User: The target is the carrier domain of tyrocidine synthase 3 from Brevibacillus parabrevis: APRNEWEAKLAAIWESVLGVEPIGVHDHFFELGGHSLKAMHVISLLQRSFQVDVPLKVLFESPTIAGLAPLVAAAR

The starting antibody Fv, with heavy (HC) and light (LC) chains each numbered sequentially, is: VH: QVQLQQPGAELVKPGASVKLSCKASGYTFTNYEMNWVKQRPGQGLEWIGNVLPKLGSINYNEKFKNKATLTVDTSSSTAYMQLSSLTSDDSAFYYCVRFDFNGFDYWGQGTLVTVSA VL: EIVMTQAAPSVPVTPGESVSISCRSSKSLLVGEDVLYLNWFLQRPGQSPQLLIYRASNRASGVPDRFSGSGSETAFTLRTSRVEAEDVGVYYCMQFKQLPFTFGSGTKLELK

Computed backbone of the complex, before any changes:
């Protein structure tokens, strides 16, 4: 379960992109059916919804919500 | 099967407002951005804005941000666009369009808005 | 804003001909190493647009294999190898790399 506001925001985006609910904060994006095109969509939705620019590589390097959330928060 | 159902036509007077609806079925409404596109008869296409219902986040084309107001009702899987202060320049087809990661994959039939005294 | 240019407003054709329709973007539509955020739509008379080609080169479901798309960062081409009567309509390119999403002005495919 999401533990803070950024984890909740990321969970909502991942649920939209992956079509899977609920998503745990330690679940792995690519084990849940993610791939590079869906990862690009996540990055696009972060920019459109929250005006946060995160390089695509960051999602590949930190593929859980728990790992990604502090990076997204810092990139604001 | 994915369907986006729009009323066929709306006749409105200059200066008034109109609220256009787009009823979605056949998919999980909250997981996909809903977009709106304007097409004057016989002319090209302009993107107006979108909403992601799961977050309620909205983006507007700057050209339309003082003309259009986008909302959703997730309980009825319906997206709405209100157009305000109507003029003859607003007479057009207005489409709702679903966005998935491959782009605009399903379009409504469009609503023809006619602004006439 | 990314400007999409379709230089030809119309292309007259005879059934059975091969045709190409061009689209250019004012900025690169490349995302990552190899993904092009360019779609093509066909709007037949009296109908809403329908997705024809996505990400420059992929046919949408139900689109005949006579349609193909190609392109590079800023220059894109839609081809159809044997024009049929049902192919008549207006073809639009669209970029979805950045907001606002923008369309070309359209190229009308007309029977001679």
């Amino acid at each position: 379960a999401p533990r803070n506001e950024w984890e909740a925001k990321l969970a909502a985006i991942w649920e939209s992109v992956l079509g899977v609910e609920p998503i745990g904060v330690h679940d792995h994006f690519f084990e849940l059916g993610g791939h590079s095109l869906k990862a690009m969509h996540v990055i696009s939705l972060l920019q459109r919804s929250f005006q946060v620019d995160v390089p695509l590589k960051v999602l590949f390097e930190s593929p859980t919500i728990a790992g990604l959330a502090p990076l997204v928060a810092a990139a604001r | 099967q994915v369907q986006l159902q729009q009323p066929g036509a709306e006749l409105v007077k200059p200066g008034a407002s109109v609220k256009l609806s787009c009823k979605a079925s056949g998919y999980t409404f909250t997981n996909y951005e809903m977009n709106w596109v304007k097409q004057r008869p016989g002319q090209g296409l302009e993107w107006i804005g979108n909403v992601l219902p799961k977050l309620g986040s909205i983006n507007y084309n700057e050209k339309f941000k003082n003309k259009a107001t986008l909302t959703v009702d997730t309980s009825s899987s319906t997206a709405y666009m209100q157009l305000s202060s109507l003029t003859s320049d607003d007479s057009a087809f207005y489409y709702c369009v679903r966005f998935d990661f491959n782009g605009f994959d399903y379009w409504g039939q469009g609503t023809l808005v006619t602004v006439s005294a | 804003e990314i400007v999409m240019t379709q230089a030809a407003p119309s292309v007259p054709v005879t059934p059975g001909e091969s045709v190409s329709i061009s689209c250019r973007s004012s900025k690169s539509l490349l995302v990552g190493e190899d993904v092009l955020y360019l779609n093509w739509f066909l709007q037949r008379p009296g109908q809403s647009p329908q997705l024809l080609i996505y990400r420059a080169s992929n046919r949408a479901s139900g689109v005949p294999d006579r349609f193909s798309g190609s392109g590079s960062e800023t220059a894109f081409t839609l081809r159809t190898s044997r024009v049929e009567a049902e192919d008549v309509g207006v073809y639009y390119c669209m970029q979805f790399k950045q907001l606002p999403f923008t369309f070309g002005s359209g190229t009308k495919l007309e029977l001679k």

Expert: All structures and binding outcomes here are computed, and none has been tested experimentally.

User: What happens to binding when the antibody carries HC L52F?

Expert: Predicted binding improves. In CDR-H2, Leu52 only grazes target Ser16, Leu45 and Ser49, whereas Phe52 rests against Ser16 and Leu45. The larger ring probably fills space that leucine leaves open between these helical residues. Elsewhere, HC Glu33 and Phe99 close in on target Arg48, while HC Asn59 eases away from it and HC Phe101 leaves target Lys38. This mutant becomes the best design so far.

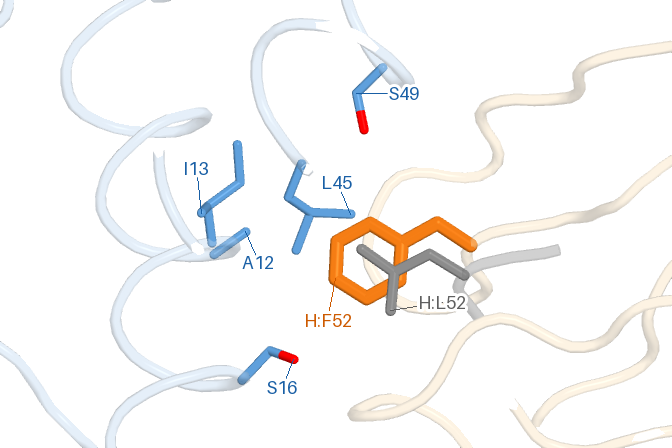
HC L52F near target Ser16, Leu45 and Ser49, with the old side chain gray, the new one orange and target residues blue. In every panel, a dashed line is a polar contact in that particular model; a bond that most other predictions lack is treated as absent in the text.

User: Is binding gained or reduced with HC L55M?

Expert: Reduced, according to the prediction. Leu55 in CDR-H2 nestles against target Ala12, Ile13 and Phe50, but methionine keeps only Phe50. Branched leucine seems to cover this hydrophobic patch better than a slender, flexible chain does, so it stays.

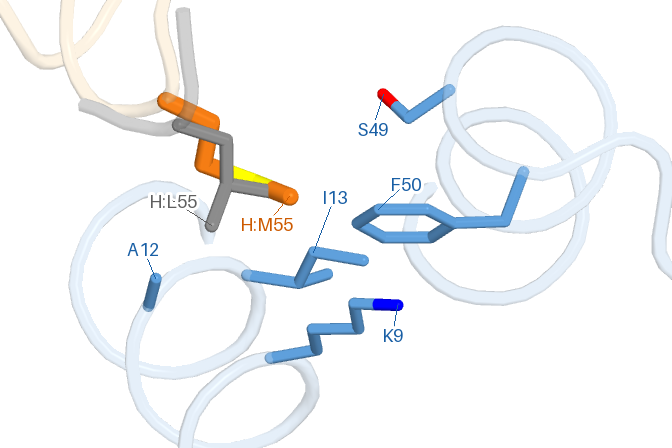
HC L55M with target Ala12, Ile13 and Phe50.

User: Does HC F99V + LC V35I disrupt association with the target?

Expert: Yes, the modelled association weakens. In CDR-H3, Phe99 lies against target Arg48, while the shorter valine makes no lasting contact. In CDR-L1, Ile35 keeps valine's contact with target Met40 and adds Leu37. Losing the ring may outweigh that addition, but the effects can't be separated. Neither swap is kept.

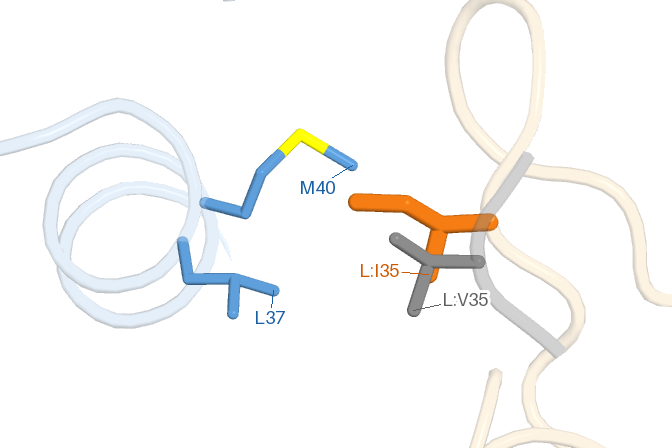
LC V35I beside target Leu37 and Met40.

User: Does HC F52I + HC F101P tend to improve or spoil binding?

Expert: It is predicted to spoil it badly, and the mutant has no reliable placement on the target. The swaps remove the CDR-H2 ring touching target Ser16 and Leu45 and the CDR-H3 ring touching target Leu37 and His41. Proline also restricts the loop's backbone. Either swap could be responsible, and both are dropped.

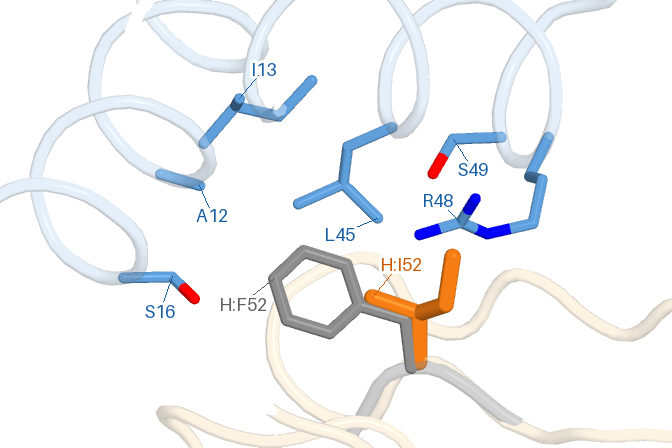
HC F52I laid onto the earlier design's pose, near target Ser16, Leu45 and Ser49.

User: What does HC S57A do to binding?

Expert: Binding is expected to deteriorate. Ser57 in CDR-H2 both touches target Ser49 and hydrogen-bonds to it. Alanine still touches it but has no hydroxyl, so the missing bond is the likely cost. Serine stays.

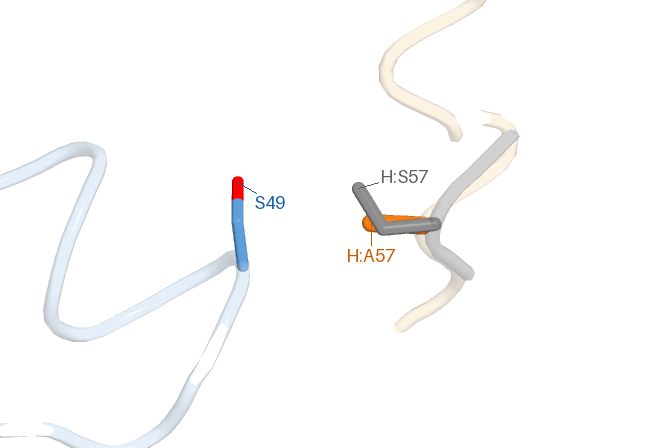
HC S57A next to target Ser49.

User: Is binding gained or lost with LC F101A?

Expert: Lost, by a large predicted margin. This CDR-L3 phenylalanine leans on target Arg48, and with alanine no dependable bound arrangement emerges. An aromatic face suits arginine's long chain and flat, charged end, and a methyl group presumably can't supply that support. The swap is rejected.

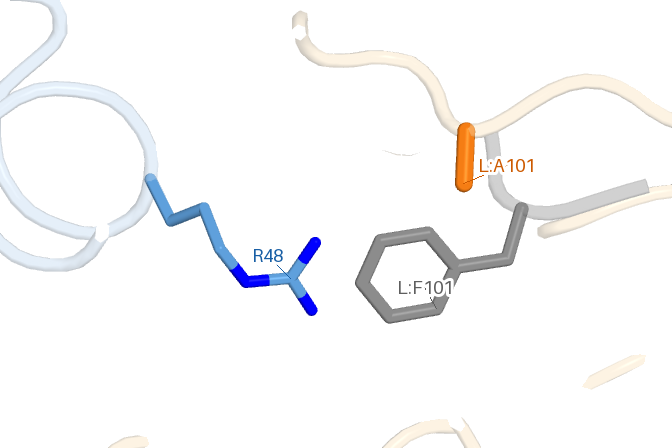
LC F101A beside target Arg48.

User: Is association disrupted by HC L55F + LC G32N?

Expert: Yes, severely in the prediction. HC Phe55 keeps target Ala12 and Phe50 but trades Ile13 for Lys9. In CDR-L1, Gly32 only skims target Met40, while asparagine meets Met40 and Leu56. HC Phe101 regains target Lys38, yet HC Phe52 loses target Ser16, and HC Lys54 loses its salt bridge to target Glu21. The bulkier ring may displace CDR-H2, though asparagine could share the blame. Neither is kept.

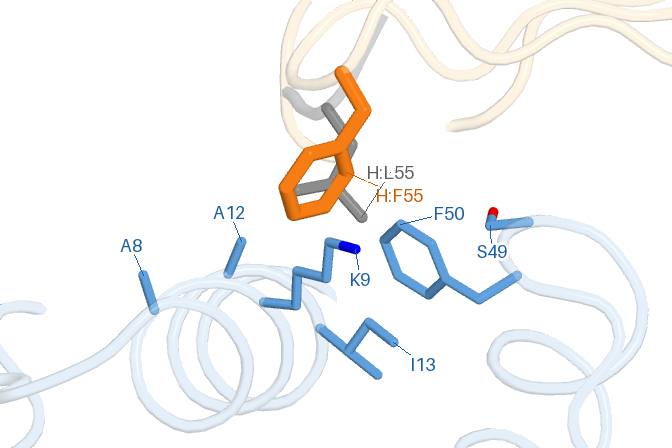
HC L55F among target Lys9, Ala12, Ile13 and Phe50.

User: Does LC V35P + LC Y37D help or harm binding?

Expert: It seems to do neither, as computed binding is about level. Both sit in CDR-L1. Pro35 touches target Met40 as valine does. Tyr37 only brushes target Met40 and Ser44, and aspartate has no persistent partner. HC Phe99 also slips off target Arg48. The loop tolerates this pair, but the best design so far is unchanged.

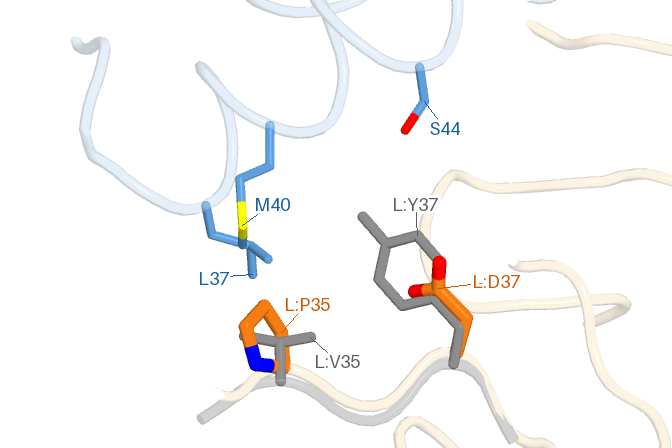
LC V35P + LC Y37D near target Leu37, Met40 and Ser44.

User: How does binding respond to HC F99Y?

Expert: It is predicted to improve. The CDR-H3 ring now lies against target His41 instead of Arg48, and HC Asn59 closes back onto Arg48. Tyrosine keeps the aromatic surface and adds a polar tip, which may suit the histidine's surroundings, although no new hydrogen bond appears. This is now the best design so far, carrying HC Phe52 and Tyr99.

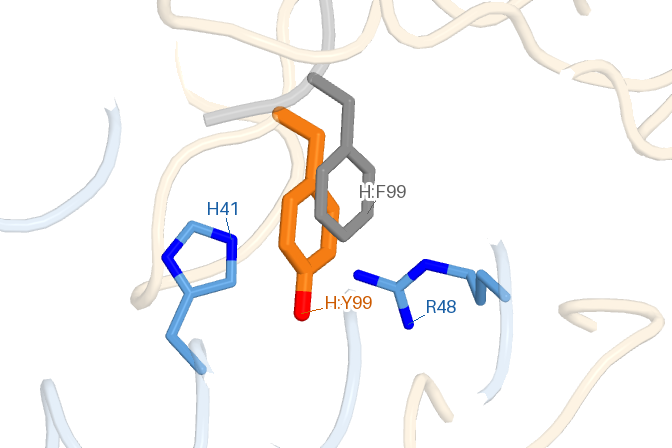
HC F99Y with target His41 and Arg48.

User: Is binding gained or reduced with HC S57T + LC V35E?

Expert: Gained, in the prediction. HC Thr57 preserves serine's contact and hydrogen bond with target Ser49 while adding a methyl group. LC Glu35 touches target Leu37 and Met40, as valine does in the best design so far. The partners are unchanged, so the contacts don't explain the gain, and neither swap can be credited alone. Both are carried forward.

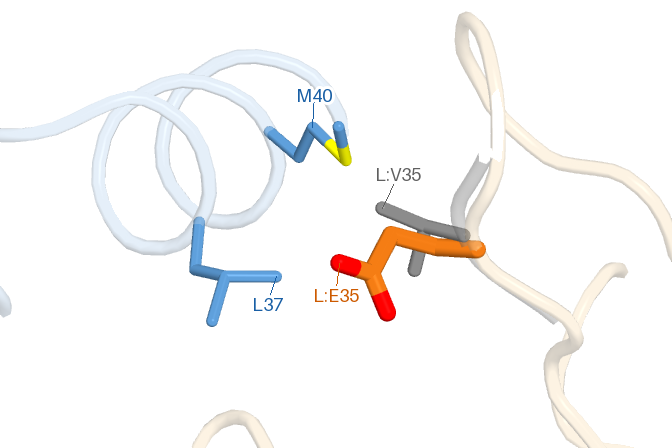
LC V35E beside target Leu37 and Met40.

User: Does HC F52L disrupt association?

Expert: Yes, predicted association drops. Going back to leucine retains target Leu45 but gives up Ser16, and a closer approach of HC Lys54 to target Glu15 doesn't compensate. This supports the idea that the ring helps by spanning Ser16 and Leu45. Phe52 stays.

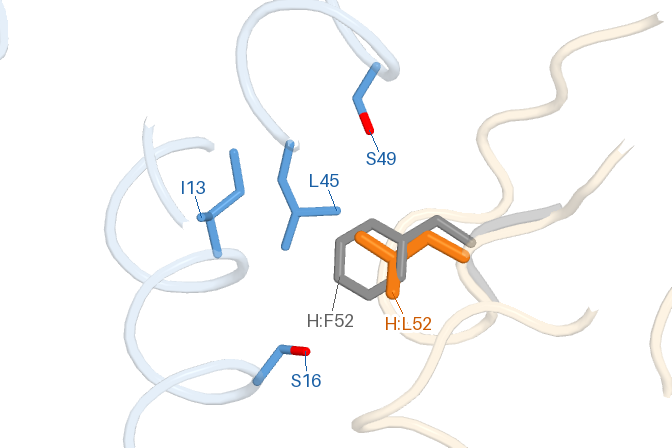
HC F52L with target Ser16 and Leu45.

User: Does LC E33D tend to improve or spoil binding?

Expert: Neither, with predicted binding about the same. This CDR-L1 position has no sustained contact with the target as glutamate or aspartate, so shortening the side chain while keeping its charge plausibly matters little. Glutamate is retained.

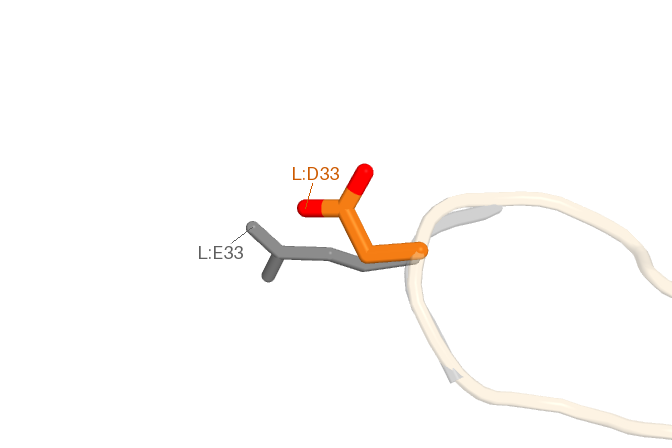
LC E33D, with no target residue close enough to be drawn.

User: What happens with HC N31V + HC F52W?

Expert: Predicted binding deteriorates sharply, and the complex can't be modelled with confidence. Asn31 in CDR-H1 touches target Ser16 and makes a backbone hydrogen bond with it, while Phe52 spans target Ser16 and Leu45. Tryptophan may be too big for that space, or valine may unsettle CDR-H1. The cause is unresolved, and both swaps are discarded.

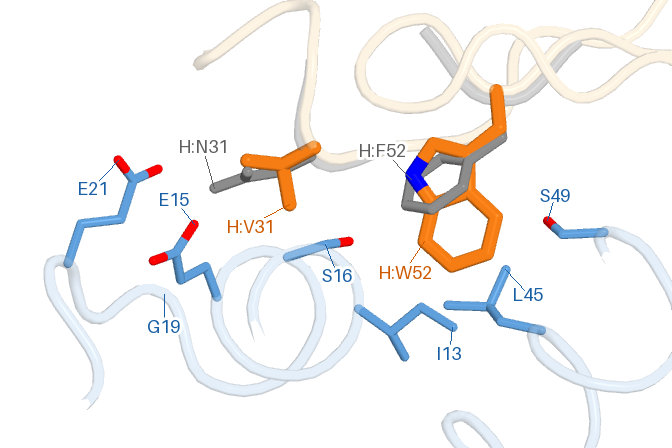
HC N31V + HC F52W laid onto the earlier design's pose, near target Ser16, Leu45 and Ser49.

User: Is binding gained or reduced with LC R55K?

Expert: Greatly reduced, as modelled. Arg55 in CDR-L2 rests against target Leu37, whereas lysine only grazes target His41. HC Phe101 loses Leu37 as well. Since the charge is preserved, arginine's reach and flat guanidinium group are probably what count. Arginine stays.

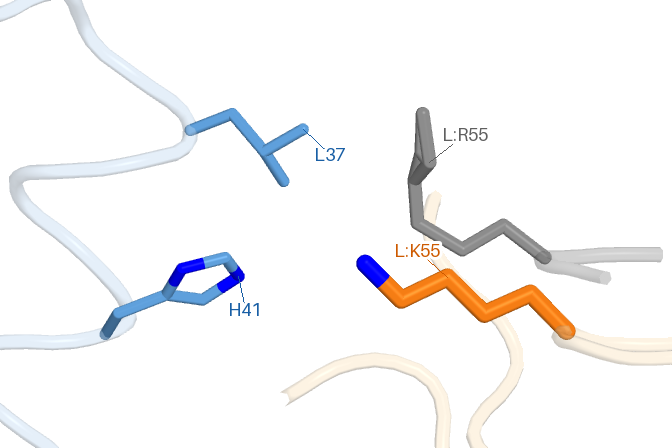
LC R55K near target Leu37 and His41.

User: Does HC F52T disrupt association?

Expert: Yes, it is predicted to weaken greatly. Threonine loses target Ser16 and scarcely reaches Leu45 and Ser49. HC Glu33 sits less snugly on target Arg48 and hydrogen-bonds to His41, while HC Lys54 and Phe101 pick up target Glu15 and His35, respectively. These additions apparently can't offset the space left by a small, polar residue. The swap is dropped.

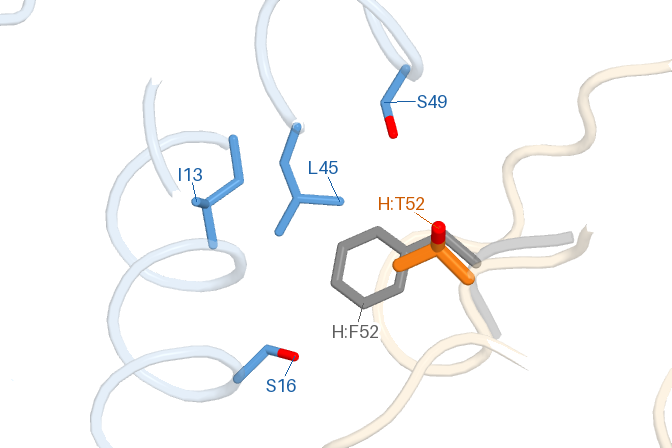
HC F52T with target Ser16, Leu45 and Ser49.

User: Does LC R55L help or harm binding?

Expert: It does considerable harm in the prediction. Leucine makes no stable target contact, so arginine's hold on target Leu37 is gone. HC Phe101 again leaves Leu37, this time touching target Val17, and HC Thr57 adds target Phe50. With lysine and leucine both falling short, arginine may help position CDR-H3 as well as cover Leu37. It is retained.

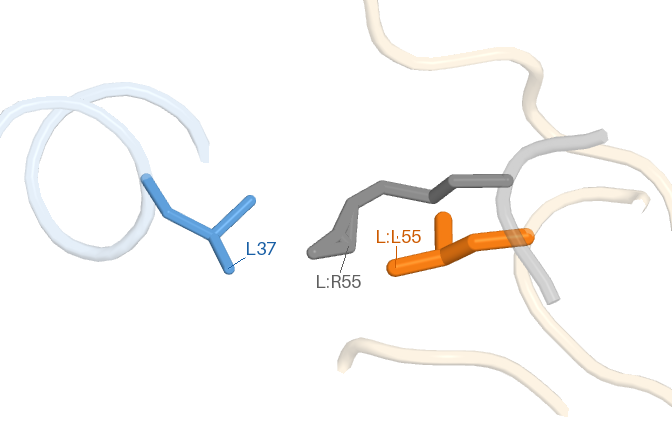
LC R55L beside target Leu37.

User: What happens to binding with LC Y37K?

Expert: It is expected to deteriorate steeply. Tyr37 in CDR-L1 makes only glancing contact with target Met40, and lysine has no regular partner, so the contacts don't explain so large a drop. Aspartate was tolerated here, albeit alongside LC V35P in an earlier design, which suggests that positive charge may be the problem. Tyrosine stays.

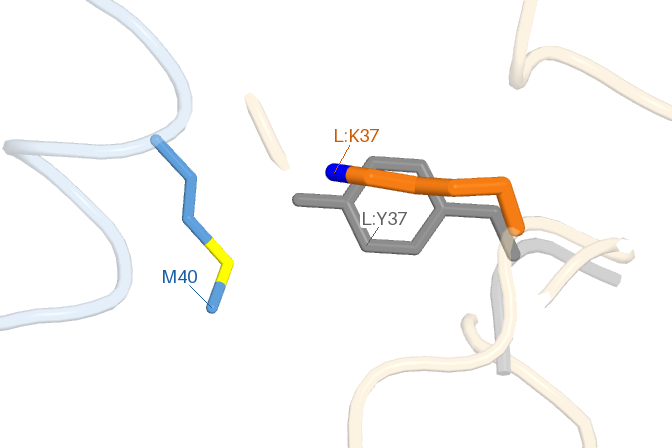
LC Y37K near target Met40.

User: Which design is best overall?

Expert: The one carrying HC L52F + HC S57T + HC F99Y + LC V35E, predicted to bind far better than the starting antibody and with a confidently modelled interface: VH: QVQLQQPGAELVKPGASVKLSCKASGYTFTNYEMNWVKQRPGQGLEWIGNVFPKLGTINYNEKFKNKATLTVDTSSSTAYMQLSSLTSDDSAFYYCVRYDFNGFDYWGQGTLVTVSA VL: EIVMTQAAPSVPVTPGESVSISCRSSKSLLVGEDELYLNWFLQRPGQSPQLLIYRASNRASGVPDRFSGSGSETAFTLRTSRVEAEDVGVYYCMQFKQLPFTFGSGTKLELK

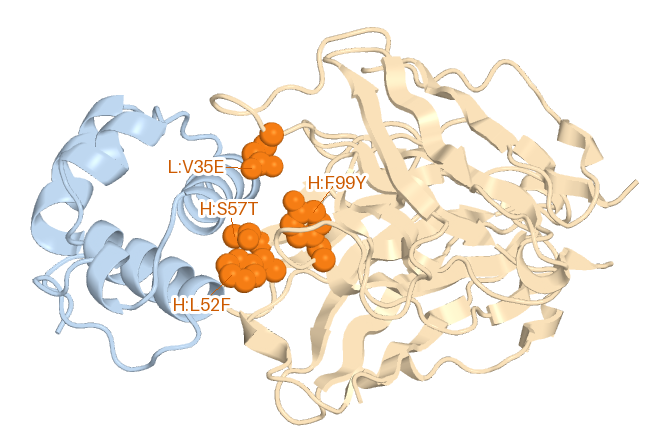
The whole final complex, with the target pale blue, the antibody pale orange and side chains that differ from the start as orange spheres.

User: What does this target want from a binder?

Expert: The predictions favor a closely fitted CDR-H2: phenylalanine at HC 52 across target Ser16 and Leu45, leucine at HC 55 on target Ala12, Ile13 and Phe50, and a hydroxyl at HC 57 for target Ser49. They also favor tyrosine at HC 99 against target His41, an aromatic ring at LC 101 against target Arg48, and arginine at LC 55 on target Leu37.

The best design also retains contacts that no single swap tests. HC Lys54 forms salt bridges with target Glu15 and Glu21, and HC Glu33 forms one with target Arg48. HC Asn31 and Asn59 hydrogen-bond to target Ser16 and Arg48, respectively, and HC Phe101 covers target Leu37, Lys38 and His41. There appears to be more freedom at LC 33 and LC 35.

The predictions argue against leucine or threonine at HC 52, methionine at HC 55, alanine at HC 57 or LC 101, lysine or leucine at LC 55, and lysine at LC 37. Here, matching a side chain's shape and reach seems to matter as much as matching its charge or hydrophobicity.